User: The target is a non-specific lipid-transfer protein from Gerbera hybrida: ISCGQVTSGLVPCFGYLAAGGPVPPACCNGVRGLNNAAKTTPDRQTACGCLKGILAANTRINLNNANSLPGKCGISIGYKITPNIDCSKIH

The starting binder is a nanobody: QLQLVESGGGLVQAGGSLRLSCTASGSLIAMGWFRQGPGKEREFVAVIKLLNGDTYYVDSVKGRFTISRDNAKNTLYLQMNSLKSEDTAVYYCAAIDESDYHAMYWGKGTRVTVSS

Predicted complex (target, then binder):
């Protein structure tokens, strides 16, 4: 899994991430696809680092929306998305 | 620094067509279109993933809008057919640069007005 894949998969989500509102189906397809691709602990740690970088680079993303998004798509990732998350602790 | 320049917006009657263009610099991994209608938040319209060519559309534009890209010119297009008044919005080009793949870059927008 690569950060280019993670960011590209989440493009349909950026409206929701910034402003809330309805989550587009293409956004949930992207979230589900990334969740399915991150099968190993190293994959999940890599994806975590990518999400951390996305938060840092895109200051308009609302953290509450980012944390609510997996659940709205029926996915549990098992950690809170924050700018200071320690991705080495993700299992 | 990635720069995105949109063009092609304008006034068009319902049922008509417009083609939007977005010229970008750099090596890109994805490009897309978003729109912001009056009193609404910016919403996703379409995306093309440049590694594999996969495209995705919001349901309200499927069958009417086509996203495409000229790789040689780094130009993104949105062909908009069968336009409806609800398509009235400022349309924004967005892209993800390979060298800064965490950030989505945005253009200034081009206005599309669909009159009945």
């Amino acid at each position: 899994i690569s950060c280019g894949q993670v960011t590209s998969g989440l493009v349909p989500c950026f409206g929701y991430l910034a402003a809330g509102g309805p989550v587009p189906p293409a956004c949930c397809n992207g979230v589900r696809g990334l969740n399915n691709a991150a099968k190993t602990t190293p994959d999940r740690q890599t994806a975590c680092g990518c999400l951390k970088g996305i938060l840092a680079a895109n200051t308009r993303i609302n953290l509450n929306n980012a944390n609510s998004l997996p659940g709205k798509c029926g996915i549990s990732i098992g950690y809170k998305i924050t700018p200071n998350i320690d991705c080495s602790k993700i299992h | 620094q990635l720069q995105l320049v949109e063009s092609g917006g304008g006034l068009v009657q319902a049922g008509g067509s417009l083609r939007l263009s977005c010229t970008a610099s750099g090596s890109l991994i994805a490009m897309g279109w978003f729109r912001q209608g009056p009193g609404k938040e910016r919403e996703f319209v379409a995306v093309i993933k440049l590694l594999n060519g996969d495209t995705y559309y919001v349901d309200s534009v499927k069958g009417r809008f086509t996203i495409s890209r000229d790789n040689a010119k780094n130009t993104l297009y949105l062909q908009m057919n069968s336009l409806k008044s609800e398509d009235t919005a400022v349309y924004y080009c967005a892209a993800i640069d390979e060298s800064d793949y965490h950030a989505m870059y945005w253009g200034k927008g081009t206005r599309v007005t669909v009159s009945s």

What is the site like?

Reply: It is mostly helical, with many small or nonpolar side chains. One stretch of the target supplies Cys3, Gly4, Thr7, Ser8, Val11, Pro12 and Phe14, and another supplies Cys50, Gly53, Ile54 and Ala57. Its loops add Pro24, Asn58 and Arg60. Numbering is sequential along each chain, with no antibody scheme. All structures and mutation effects here are computed predictions, not measurements.

User: What does the first step, K49L, Y101L and M104W, do?

Reply: Predicted affinity stays equally poor. These mutations remove a charge from the binder's CDR2 loop and reshape two side chains in CDR3, but the nanobody has no reliable placement with or without them. The start remains the working design.

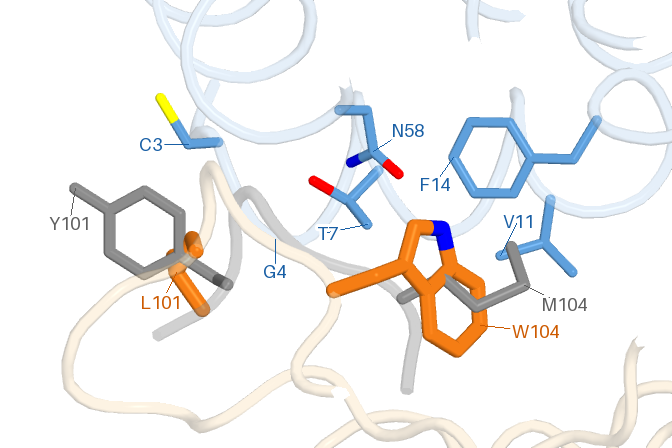
Y101L and M104W are shown with old side chains in gray, new ones in orange, and target residues, including Cys3, Val11 and Phe14, in blue. Here and below, any dashes link polar atoms that lie close in one sampled model; the text follows the consensus of the predictions, so the two can differ.

User: What about A30I, K49Y and Y101W?

Reply: Predicted binding is just as weak, so none is kept. Added bulk in all three CDR loops still leaves the binder's position unresolved.

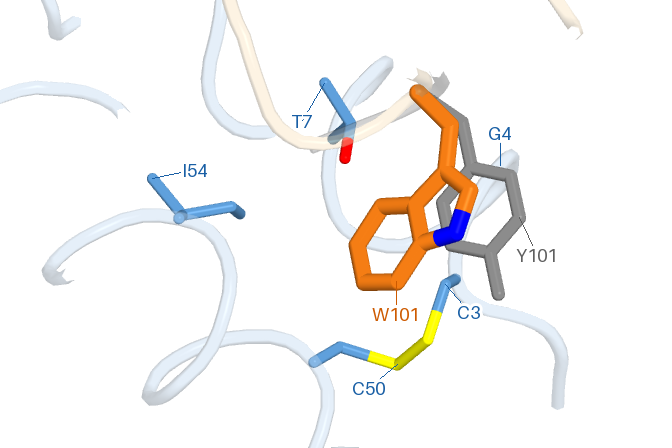
Y101W is shown with target Cys3, Gly4, Thr7, Cys50 and Ile54.

User: And I96V with A103P?

Reply: Predicted affinity is essentially unchanged, and the start stays. Shortening one CDR3 side chain and restricting the backbone further along yields no trustworthy contacts to interpret.

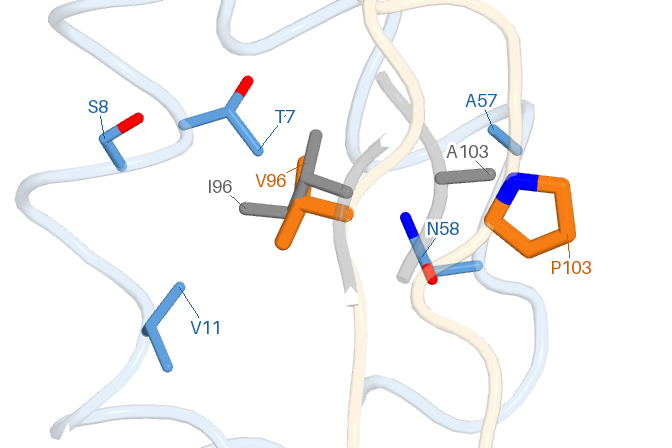
I96V and A103P appear with target Thr7, Ser8, Val11, Ala57 and Asn58.

User: What does Y101P do?

Reply: It is predicted to boost binding greatly, and it enters the working design. The nanobody now has a defined placement, with Pro101 against target Cys3 and its backbone hydrogen-bonded to target Thr7. Proline may hold CDR3 in a suitable shape, something the variants with tyrosine, leucine or tryptophan here have not achieved so far.

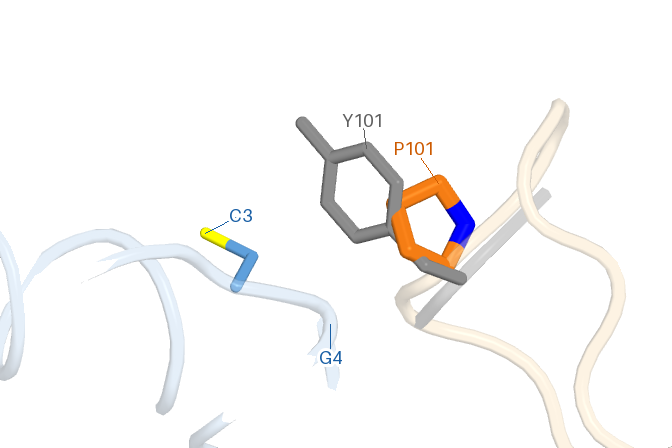
Y101P is shown with target Cys3 and Gly4.

User: How about P101Y with H102F?

Reply: Predicted affinity decreases, so the pair is dropped. Tyr101 keeps proline's contacts and adds target Gly4. Phe102, like the histidine, lies against target Cys3, Cys50, Gly53 and Ile54, with a backbone hydrogen bond to target Asn58. The contacts don't explain the decline, which may reflect a looser loop.

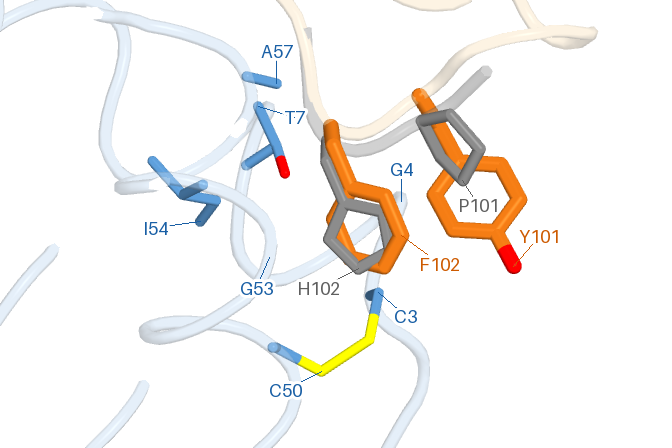
P101Y and H102F appear with target Cys3, Gly4, Thr7, Gly53 and Ile54.

User: And H102F alone?

Reply: Predicted affinity holds about level, and His102 stays. Phenylalanine loses target Cys50 but retains the other contacts, so either ring seems acceptable. This points to P101Y as the likely cause of the previous decrease.

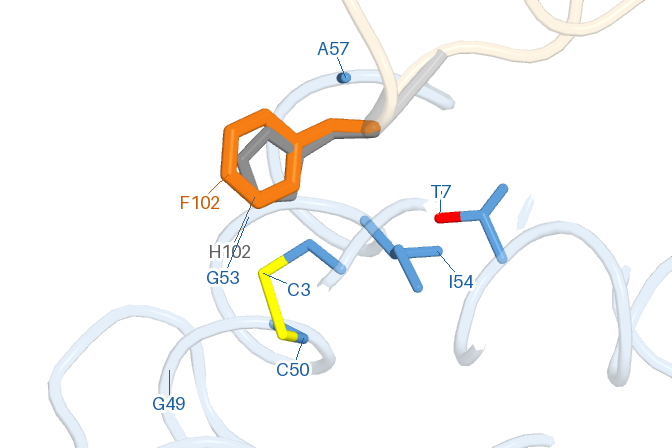
H102F is shown with target Cys3, Cys50, Gly53 and Ile54.

User: What happens with I96H?

Reply: Predicted affinity decreases sharply, and the mutation is rejected. Ile96, near the start of CDR3, rests on target Thr7 and Ser8, whereas with histidine the whole binder loses its reliable placement. A wider, more polar ring may fit poorly against this helix.

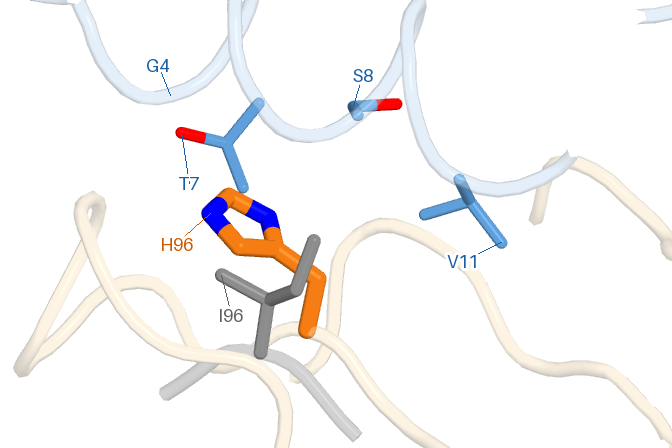
I96H appears with target Gly4, Thr7, Ser8 and Val11.

User: What about I29Q and Y56L?

Reply: There is little change in predicted binding, and neither is adopted. In CDR1, Gln29 meets target Gly4 as isoleucine does. Just past CDR2, Leu56 settles against target Ala26, which tyrosine only grazes. Both positions appear tolerant.

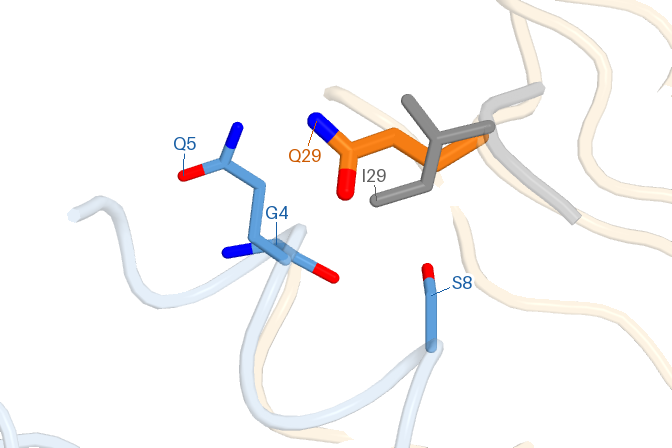
I29Q is shown with target Gly4, Gln5 and Ser8.

User: And M31E with H102Y?

Reply: Predicted affinity increases, and both join the working design. Tyr102 keeps histidine's backbone bond to target Asn58 and its packing with target Cys3, Gly53 and Ile54, though not Cys50. Binder position 31, in CDR1, has no lasting target contact before or after. The contacts offer no clear reason for the gain, and neither mutation can be credited alone.

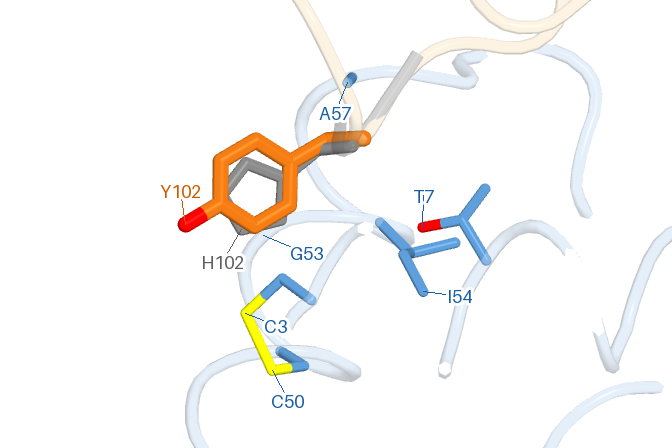
H102Y appears with target Cys3, Cys50, Gly53 and Ile54.

User: What do K49Y and I96V do?

Reply: Together they are predicted to boost binding, and both are carried forward. Lys49 only brushes target Ser8 and Gly9, while Tyr49 lies against that serine and hydrogen-bonds to its backbone. Ile96 touches target Thr7, Ser8 and Val11 at this stage, and the smaller valine keeps only Thr7.

Elsewhere, binder Ile29, Phe44 and Tyr56 gain packing with target Ser8, Pro24 and Ala26, respectively. The pair may let the nanobody seat more snugly. Each also appears in an early step without benefit, perhaps because Pro101 is missing there.

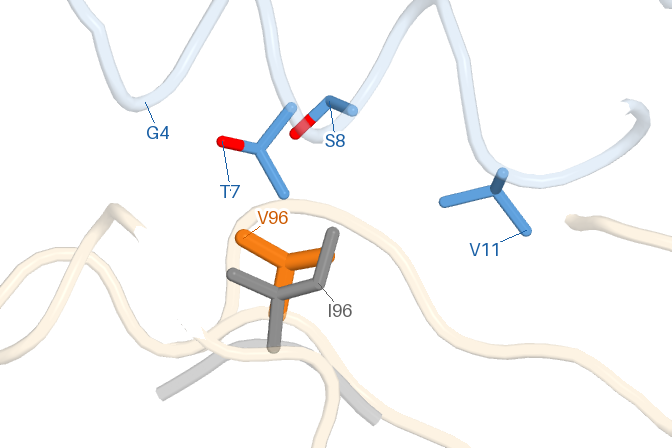
I96V is shown with target Gly4, Thr7, Ser8 and Val11.

User: How about Y49N, P101N and A103R?

Reply: This set is predicted to diminish binding greatly and is discarded. Asn49 hydrogen-bonds to target Ser8 but lacks the ring's packing. Asn101 gives up target Cys3 and Thr7 and merely skims target Gly53 and Ala57. Arg103 packs against target Ala57 and bonds to its backbone, where alanine makes only glancing contact.

Although other contacts form too, binder Phe34 loses target Val11 and Phe14, and binder Glu41 loses target Ala19. The new polar bonds apparently cannot make up for the lost packing and proline.

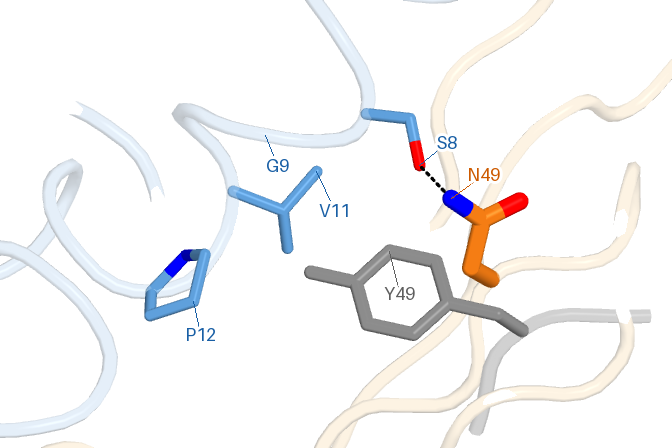
Y49N appears with target Ser8, Gly9, Val11 and Pro12.

User: What about D97S, D100N and A103P?

Reply: Predicted affinity increases, and the working design takes all three. Pro103 sits against target Ala57, which alanine scarcely reaches, and binder Pro101 adds target Gly4. Binder positions 97 and 100 make no consistent target contact in either form. A second proline may stiffen CDR3, and removing two negative charges may also help, but this step cannot separate those effects.

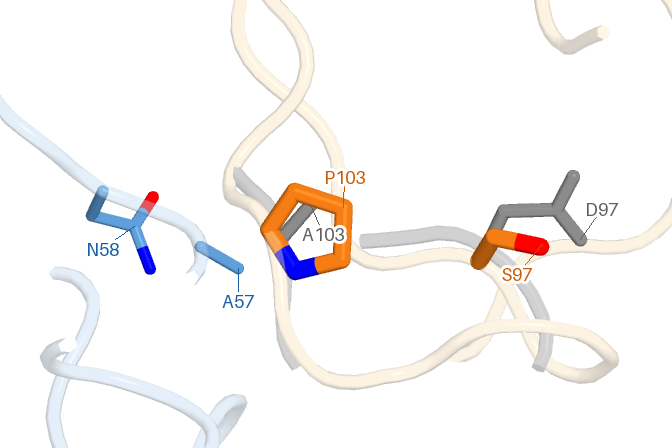
A103P and D97S are shown with target Ala57 and Asn58.

User: And E31M with V96I?

Reply: These reversions are predicted to diminish binding, so Glu31 and Val96 stay. Binder position 31 still has no stable target contact. Ile96 adds target Val11 to Thr7, yet binder Ala30, Phe44 and Tyr56 lose target Ser8, Pro24 and Ala26, respectively. The Phe44 and Tyr56 contacts are ones that arrive with K49Y and I96V, suggesting that isoleucine's extra carbon alters the seating, though E31M may contribute.

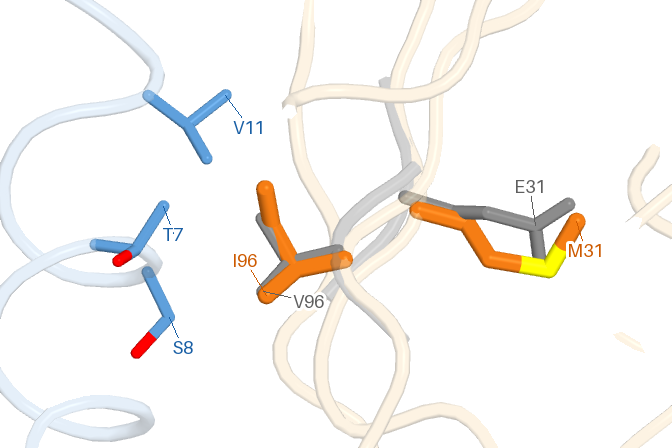
V96I and E31M appear with target Thr7, Ser8 and Val11.

User: What do P101Y and P103N do?

Reply: Predicted affinity decreases steeply, and both prolines are retained. Tyr101 preserves the contacts with target Cys3, Gly4 and Thr7, while Asn103 trades packing against target Ala57 for faint contact with it and Asn58. Binder Tyr102 and Trp106 even gain target Cys50 and Phe14, respectively. Lost loop rigidity is a plausible reason for so large a drop.

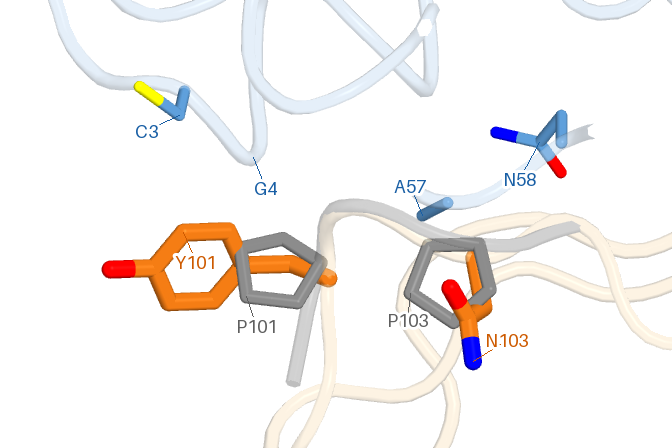
P101Y and P103N are shown with target Cys3, Gly4, Ala57 and Asn58.

User: And P101L alone?

Reply: It is predicted to diminish binding and is not kept. Leucine touches the same target residues as proline and keeps the backbone bond. Binder Tyr102 and Trp106 make the same gains as in the previous step, while binder Ala30 loses target Ser8. This isolated change suggests that proline's value lies in backbone shape.

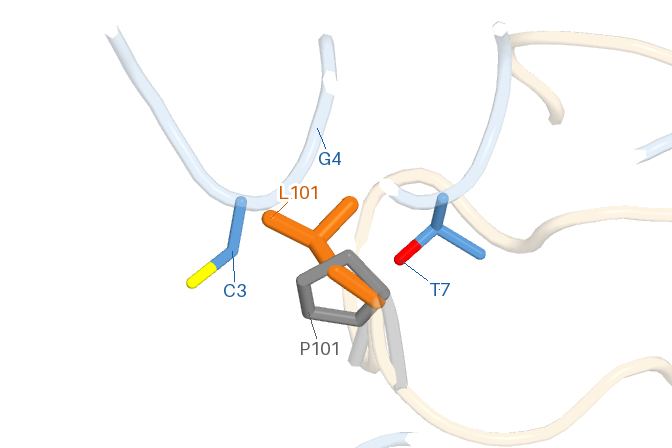
P101L appears with target Cys3, Gly4 and Thr7.

User: What about P101Y with Y102F?

Reply: A large decrease in predicted affinity rules this pair out. The binder docks differently: Tyr101 takes over its neighbor's place at target Cys3 and Gly53, including the backbone bond to target Asn58, and also meets target Ile54. Phe102 moves to target Thr7, Ser8 and Val11. Without Pro101, the loop seems freer to slip out of register.

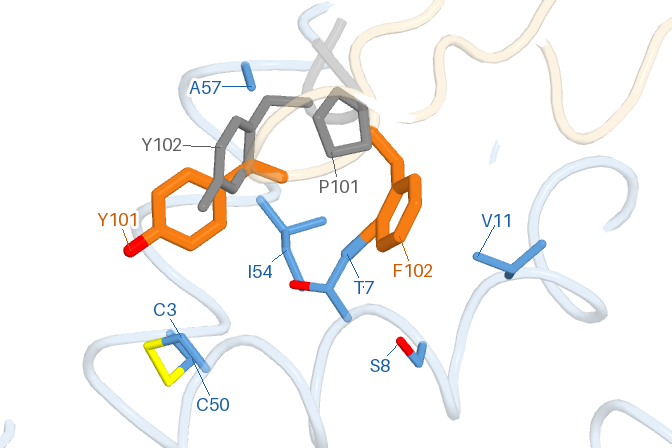
P101Y and Y102F are shown with target Cys3, Thr7, Ser8, Val11 and Ile54, with the old binder laid onto the new pose.

User: And Y49K with Y102F?

Reply: Predicted affinity is about the same, and the working design stands. Phe102 keeps tyrosine's contacts and adds target Ile54. Lys49 loses the packing and hydrogen bond at target Ser8, leaving only light contact there and at Gly9. Neither tyrosine looks essential, unless the two changes offset each other.

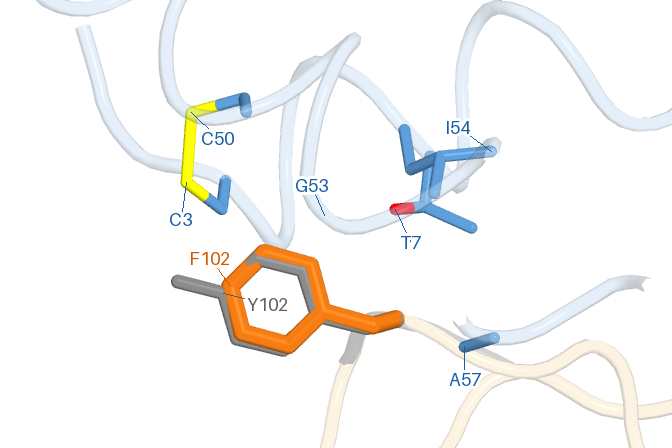
Y102F appears with target Cys3, Cys50, Gly53 and Ile54.

User: What happens with Y49T, Y102L and P103V?

Reply: The combination is predicted to diminish binding severely and is set aside. Thr49 loses the hold on target Ser8, Val103 only grazes target Ala57 and Asn58, and binder Pro101 loses target Cys3. Leu102 retains tyrosine's contacts, while binder Phe44 and Trp106 gain target Ala26 and Phe14, respectively. Losing Pro103 may loosen the loop, but any of the three could contribute.

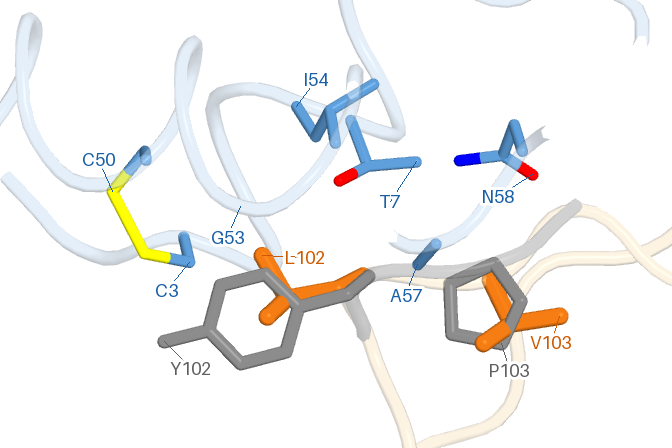
Y102L and P103V are shown with target Cys3, Gly53, Ala57 and Asn58.

User: Which design is best overall?

Reply: It carries M31E, K49Y, I96V, D97S, D100N, Y101P, H102Y and A103P, with a confidently modelled interface and far higher predicted affinity than the start: QLQLVESGGGLVQAGGSLRLSCTASGSLIAEGWFRQGPGKEREFVAVIYLLNGDTYYVDSVKGRFTISRDNAKNTLYLQMNSLKSEDTAVYYCAAVSESNPYPMYWGKGTRVTVSS

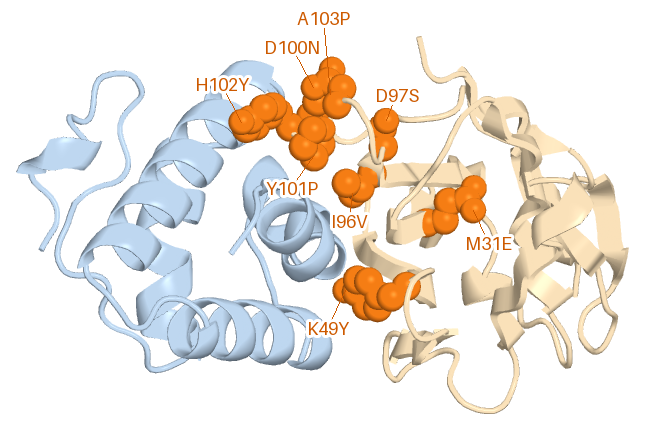
The whole final complex shows the target in pale blue and the binder in pale orange, with side chains that differ from the start as orange spheres.

User: What does this target want from a binder?

Reply: The predictions favor a constrained CDR3 fitted closely against the helices. The clearest preference is proline at binder position 101, by target Cys3, Gly4 and Thr7. An aromatic ring suits position 102, against target Cys3 and Gly53. Proline at 103, against target Ala57, and compact valine at 96, against target Thr7, also look favorable, though only combined mutations support them. The backbones of binder residues 101, 102 and 104 supply hydrogen bonds to target Thr7 or Asn58.

Around that loop, the predictions favor nonpolar packing: binder Phe34 and Met104 cover target Val11 and Phe14, binder Val47 also meets Val11, and binder Phe44 covers target Pro12 and Pro24. Binder Tyr49 fits target Ser8, though lysine appears tolerated.

They disfavor histidine at 96 and replacing either proline, even when the new side chain seems to make the same contacts.